Q: How does a binder grip a site where greasy rings sit among flexible, positively charged side chains? The target is Arabidopsis thaliana Gibberellin-regulated protein 5, and the design is a 93-residue minibinder.

Target: ARGGGKLKPQQCNSKCSFRCSATSHKKPCMFFCLKCCKKCLCVPPGTFGNKQTCPCYNNWKTKEGRPKCP

Starting design: NDNYSEKEIFSFFEEVENDDEVSEDLKEIVEDAYDDVVLMKLEGYYKKIPKEKEKELKKKMIKEVKEKGIKLSKKDKKIIKIVPIMARNLLLQ

Co-folded model of the target and the binder:
């Protein structure tokens, strides 16, 4: 793992697959996780929470003001 | 009837975003509509009936098209009609 550094873009799919592994809404989750990983090159650890470890991921909102990144 | 699967709904988005004949401004409008409804699906709870969300998205997309001055081809008009239907279908599943 990258110790506190950015992911390589190629890592986003695997990191997001794990992040989204606990939800029944996998395609919606992957849709946003991949968008956010592409921009931020960081995915929080675990399947839930820990967004504070990825500030860019944590802070990104949709135009409607909702958190974009799962 | 408007009976689209989840796979078809997301495949349609990809088709639009990769279509060089669709303007970048319209692609952005489509992406914003998908962001909205996909987030609602992820949350698993929403107060609006899916039919009401379809109407809301249609009005919003038309408003944004007018605001940006986008010239709509025949294909573009079809996309604007279909995207709200895709949104309703996603929420019904």
């Amino acid at each position: 793992a990258r110790g506190g550094g950015k992911l390589k873009p190629q890592q986003c799919n695997s990191k997001c697959s794990f992040r989204c592994s606990a939800t029944s809404h996998k395609k919606p989750c992957m849709f946003f996780c991949l968008k956010c990983c592409k921009k931020c090159l960081c995915v929080p650890p675990g399947t839930f929470g820990n967004k504070q470890t990825c500030p860019c991921y944590n802070n990104w909102k949709t135009k409607e003001g909702r958190p974009k990144c799962p | 009837n408007d009976n689209y699967s989840e796979k078809e709904i997301f495949s349609f988005f990809e088709e639009v975003e990769n279509d060089d004949e669709v303007s970048e401004d319209l692609k952005e409008i489509v992406e914003d509509a998908y962001d909205d409804v996909v987030l609602m699906k992820l949350e698993g709870y929403y107060k609006k009936i899916p039919k009401e969300k379809e109407k809301e998205l249609k009005k919003k997309m038309i408003k944004e098209v007018k605001e940006k001055g986008i010239k709509l081809s025949k294909k573009d008009k079809k996309i604007i009609k279909i995207v709200p239907i895709m949104a309703r279908n996603l929420l019904l599943q």

A: It has to cover the rings while leaving the charges either water or a partner. Every structure and outcome here is computed, not measured.

Q: Binder Glu6 in helix 1 touches target Lys27. In helix 2, Glu31 and Glu43 form salt bridges with target Lys35 and Arg66, while Asp32 has no steady partner. What's the likely effect of E6M+E31D+D32W+E43Y?

A: Likely a loss in binding, with no reliable pose. Removing the charge facing Arg66 may contribute.

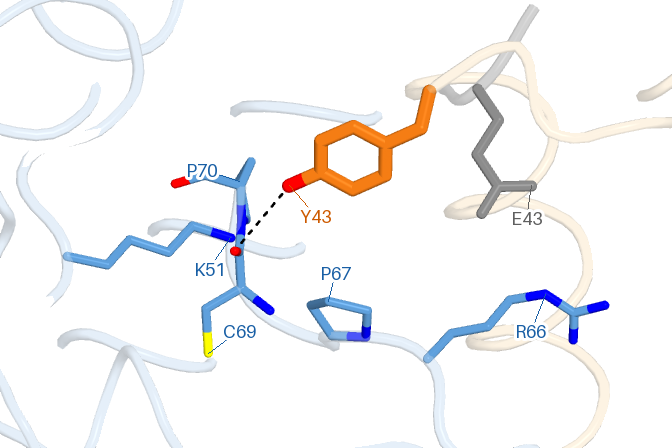
E43Y near target Arg66 and Pro67, with the old side chain gray, the new one orange and target residues blue. Only one of the repeated predictions is pictured each time, with dashes for its possible hydrogen bonds; the text follows the consensus of the predictions, so the two can differ.

Q: In helix 2, Asp35 touches target Phe32 and pairs with Lys35 and Lys68; binder Val38 meets target Pro28, Phe31 and Phe32. Is D32E+D35E+V38E+E43S a gain or a loss?

A: Seemingly a predicted loss. The pose is uncertain, but burying glutamate at 38 against nonpolar rings could be costly.

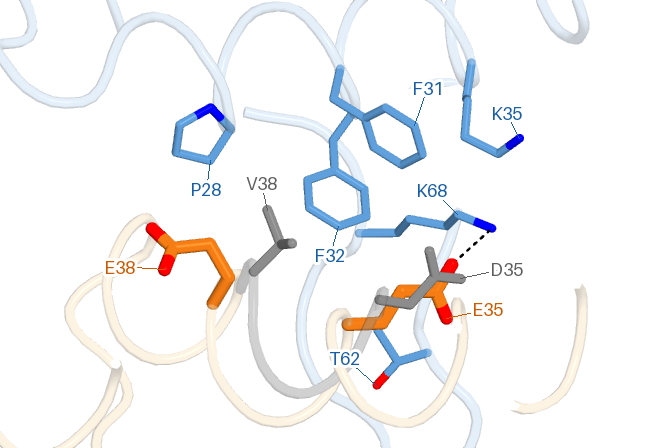
D35E+V38E near target Pro28, Phe31, Phe32 and Lys35.

Q: Binder Phe10 rests against target Lys27, Pro28 and Phe31. Does F10Y at least match the starting design?

A: Yes, it is predicted to match it, though without a dependable pose to show where the hydroxyl goes. Phe10 stays.

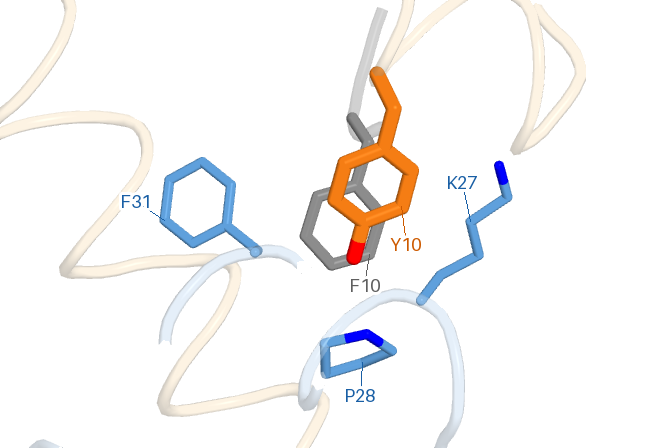
F10Y beside target Lys27, Pro28 and Phe31.

Q: Binder Tyr34 lies against target Phe31. True or false: E31D+Y34L changes binding very little.

A: False; predicted binding deteriorates. Losing ring-to-ring contact might matter, but the pose is unresolved and the replacements come together.

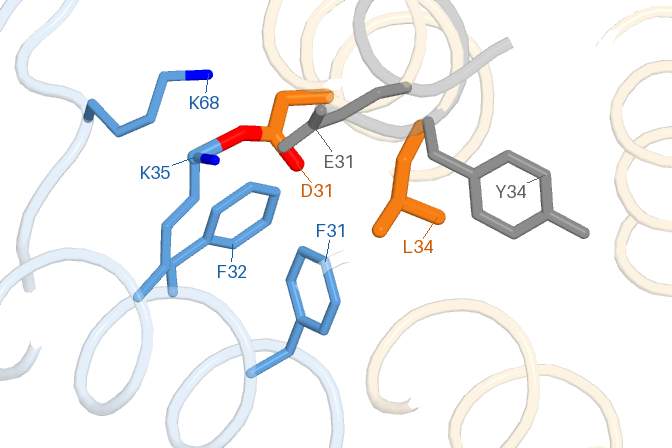
E31D+Y34L near target Phe31, Phe32 and Lys35.

Q: Is binding lost with D35Y+V38S, which replaces the binder's lysine-pairing aspartate and ring-covering valine?

A: No, the prediction is a gain, making this the best design so far. The pose shifts, and Tyr35 contacts target Phe32, Thr62, Arg66, Pro67 and Lys68, hydrogen-bonding to Pro67's backbone. Ser38 touches only target Pro28. Binder Glu17 gains target Phe31 and Lys35, while binder Phe10, Leu39 and Leu42 lose some packing. Tyrosine plausibly anchors the target's loop, with serine leaving room for the shift.

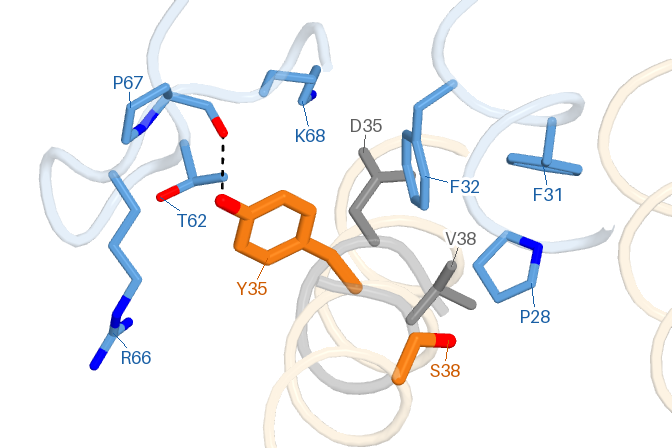
D35Y+V38S among target Pro28, Phe32, Thr62 and Pro67.

Q: Could Y35D, taking that ring off the target's loop, weaken the interaction?

A: Yes, it is expected to weaken it greatly, and no clear pose remains. With Ser38 present, this arrangement apparently depends on tyrosine's packing and hydrogen bond.

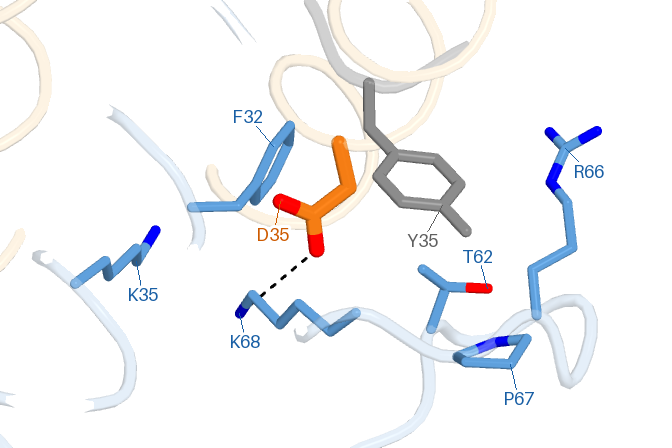
Y35D near target Phe32, Pro67 and Lys68.

Q: Binder Tyr34 now covers target Pro28, Phe31 and Phe32, and binder Lys41 touches target His25. What's the likely effect of Y34M+K41Y?

A: A large predicted loss, with the placement uncertain. Methionine may cover the rings less well, or tyrosine may fit poorly by His25.

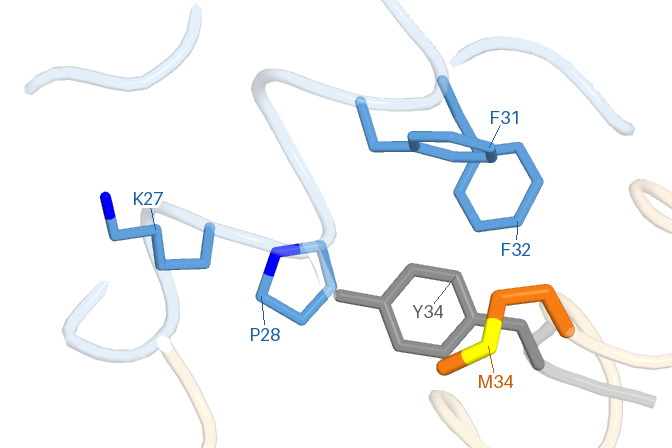
Y34M facing target Pro28, Phe31 and Phe32.

Q: Y34L+Y35D+M40E+I70V replaces both interface tyrosines, plus Met40 and loop residue Ile70, which lack steady target contacts. Gain or loss?

A: Seemingly neither; the prediction is a wash, and the mutant is not kept. In a different pose, Leu34 touches target Phe31, and Glu40 meets target Arg66 and Pro67. Asp35 contacts target Thr62, hydrogen-bonds to Lys63's backbone and pairs with Lys68. This arrangement may compensate for the missing rings.

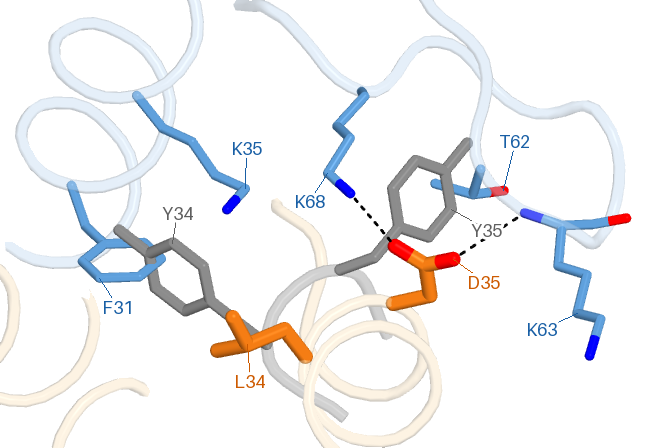
Y34L+Y35D near target Phe31, Lys63 and Lys68, with the old binder laid onto the new pose.

Q: Binder Phe13 starts out against target Phe31; Glu67 in helix 3 has no steady partner. Does F13W+E67D at least equal the best design so far?

A: No, it is predicted to fall far short. No trustworthy pose emerges, though tryptophan may crowd Phe31.

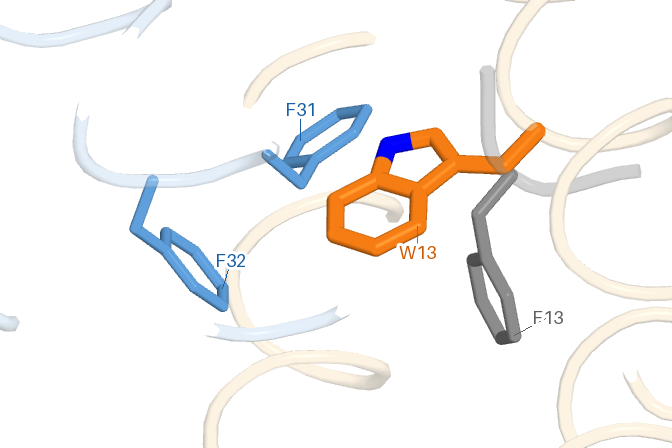
F13W beside target Phe31 and Phe32.

Q: Binder Ser38 touches target Pro28, and binder Glu64 pairs with target Lys63 near the target's own Glu64. True or false: S38W+E64R changes little.

A: False; modelled binding deteriorates sharply, without a settled pose. Crowding at Pro28 or a positive charge facing Lys63 could be responsible.

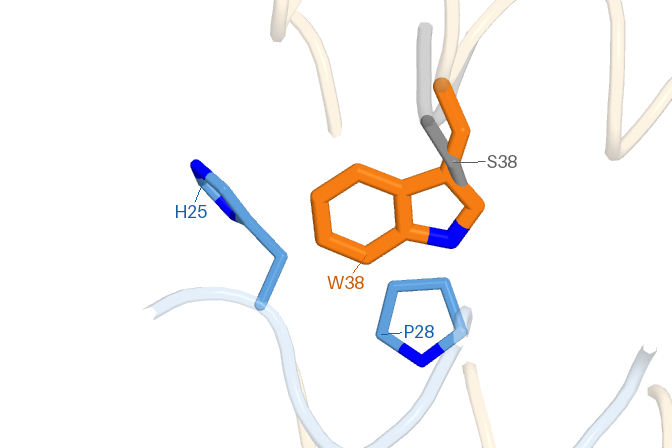
S38W near target His25 and Pro28.

Q: Binder Phe10 touches target Lys27 and Phe31; binder Asp32 now pairs with target Lys68, close to target Glu64. Is binding lost with F10W+D32W?

A: Yes, predicted binding declines steeply. The pose is unclear, but added bulk and a lost salt bridge are plausible causes.

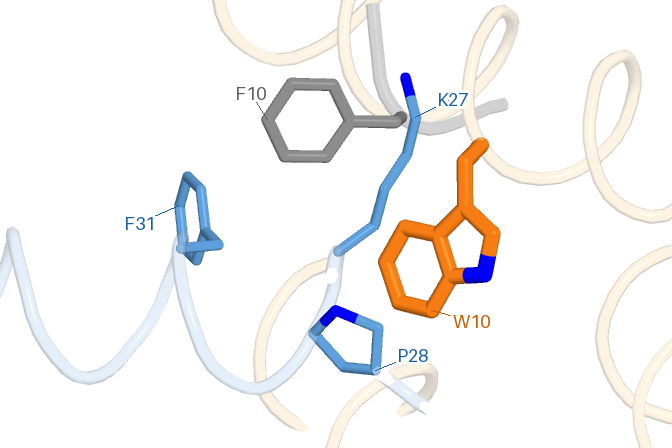
F10W beside target Lys27, Pro28 and Phe31.

Q: Binder Glu31 pairs with target Lys35 and Lys68. Could E31D alone weaken the interaction?

A: Unlikely; it is expected to strengthen it, and is carried forward. Asp31 gives up Lys68, keeps the Lys35 bridge and adds contact with target Phe31. The shorter acid seems to fit this pose more snugly, although it also appears in two earlier losing combinations.

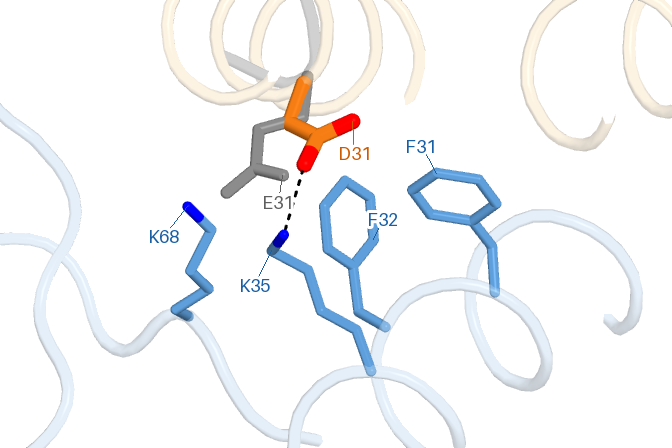
E31D among target Phe31, Lys35 and Lys68.

Q: Binder Glu6 touches target Lys27, binder Tyr34 and Ser38 meet the nonpolar patch, and terminal Gln93 has no steady contact. What's the likely effect of E6S+Y34L+S38I+Q93H?

A: Likely a loss in computed binding. Leu34 keeps target Phe31 and Phe32 but loses Pro28, which binder Ile38 touches. Ser6 and His93 only graze the target. Despite new contacts elsewhere, Tyr35 loses packing against target Pro67 and Lys68, so a loosened anchor may be the cause.

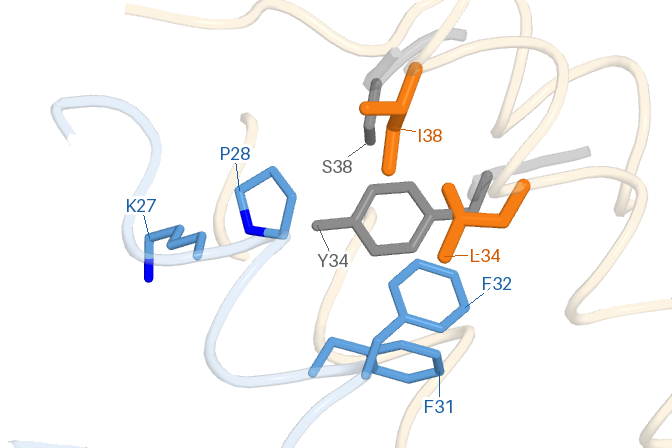
Y34L+S38I facing target Pro28, Phe31 and Phe32.

Q: Binder Lys41 now just brushes target His25. Is K41V a gain or a loss?

A: Seemingly a large predicted loss, with no reliable pose. That faint contact doesn't explain it; valine's low helix propensity might.

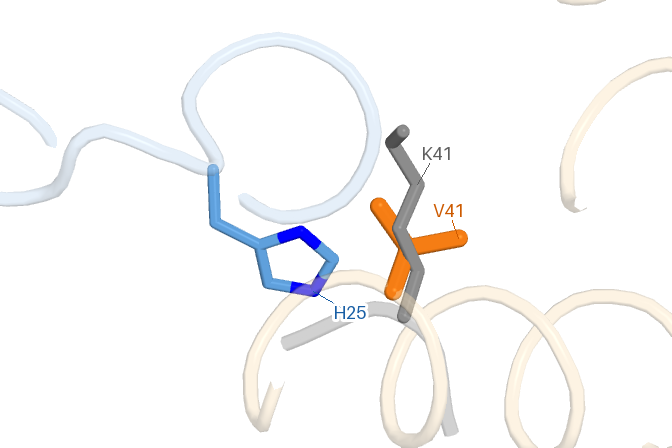
K41V beside target His25.

Q: Binder Asp31 pairs with target Lys35, and binder Ser38 sits against target Pro28. Does D31R+S38F hold level with the best design so far?

A: No, it falls far short in the prediction, and its placement is uncertain. Arginine may repel Lys35, and phenylalanine may be too large at 38.

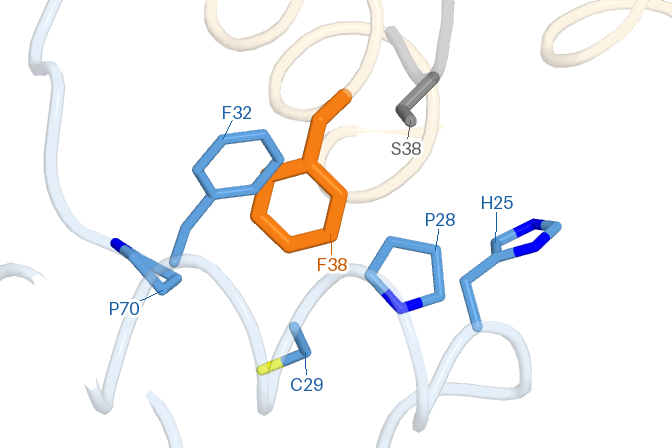
S38F near target His25, Pro28 and Phe32.

Q: Binder Glu6 touches target Lys27, while binder Val30 in helix 2 and Lys63 and Lys68 in helix 3 lack steady contacts. True or false: E6S+V30I+K63S+K68R changes little.

A: False; predicted binding improves, and all four are kept. None of the new residues steadily touches the target. However, target Lys63 gains a backbone hydrogen bond from binder Asp32 and a salt bridge with binder Glu67, while binder Phe10 trades target Phe31 for Pro28. The benefit looks indirect and can't be assigned to one replacement.

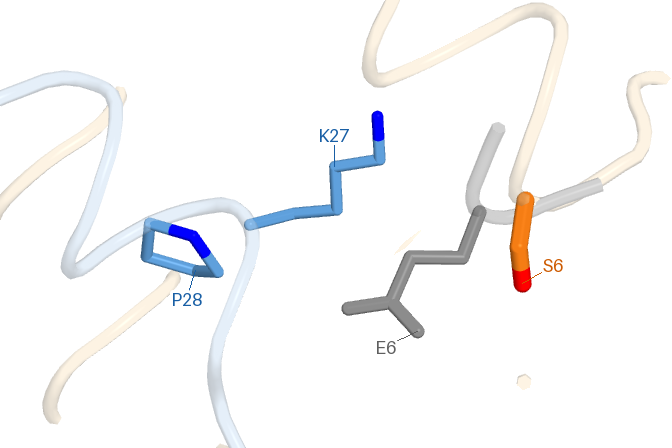
E6S near target Lys27 and Pro28.

Q: Binder Leu39 in helix 2 leans on target Arg66. Is binding lost with L39E?

A: No, a slight gain is predicted, and the replacement stays. Glu39 only grazes Arg66, while binder Asp32 adds contact with target Thr62. An acid may suit this positive neighborhood even without a salt bridge.

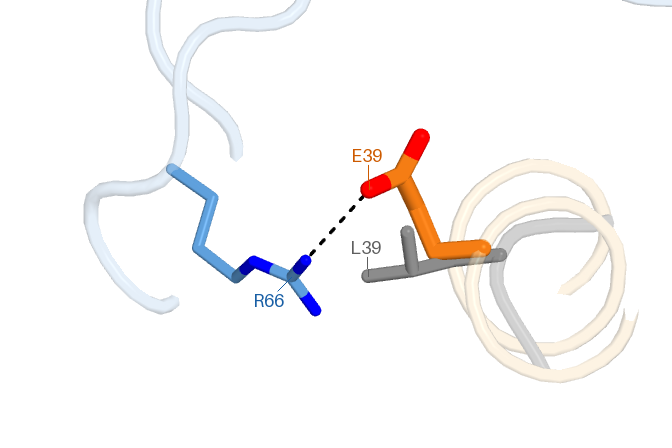
L39E beside target Arg66.

Q: Which design comes out best overall?

A: The one carrying E6S+V30I+E31D+D35Y+V38S+L39E+K63S+K68R. It has a confidently modelled interface and is predicted to bind far better than the start.

Final design: NDNYSSKEIFSFFEEVENDDEVSEDLKEIIDDAYYDVSEMKLEGYYKKIPKEKEKELKKKMISEVKERGIKLSKKDKKIIKIVPIMARNLLLQ

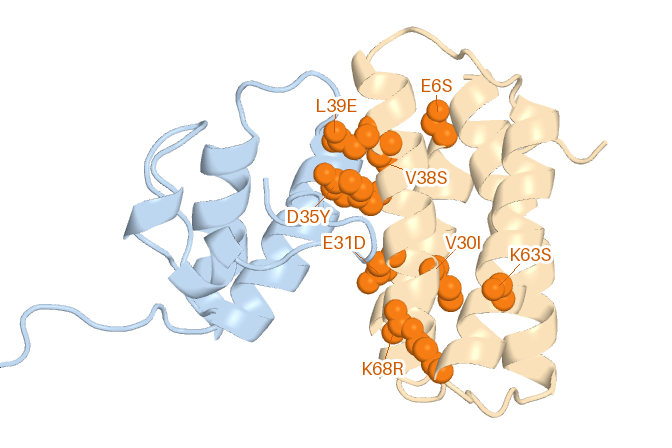
The final complex, with the target pale blue, the binder pale orange and side chains that differ from the start as orange spheres.

Q: What does this target want from a binder?

A: The predictions favor two tyrosines on helix 2: Tyr34 over target Pro28, Phe31 and Phe32, and Tyr35 reaching the target's loop and Pro67 backbone, accompanied by a small serine at 38. From helix 1, Phe10 covers target Lys27 and Pro28.

Around that core they favor acids facing lysines. Binder Glu17 and the short Asp31 pair with target Lys35, binder Asp32 with target Lys68, and binder Glu67 with target Lys63. Glutamate at 39 helps slightly.

They disfavor valine at binder position 41 and, in this pose, aspartate at 35. More tentatively, because the evidence comes from combined replacements, they disfavor tryptophan at 10, 13 or 32, large or charged residues at 38, losing the ring at 34, and arginine at 31 or 64, where it would face the target's lysines.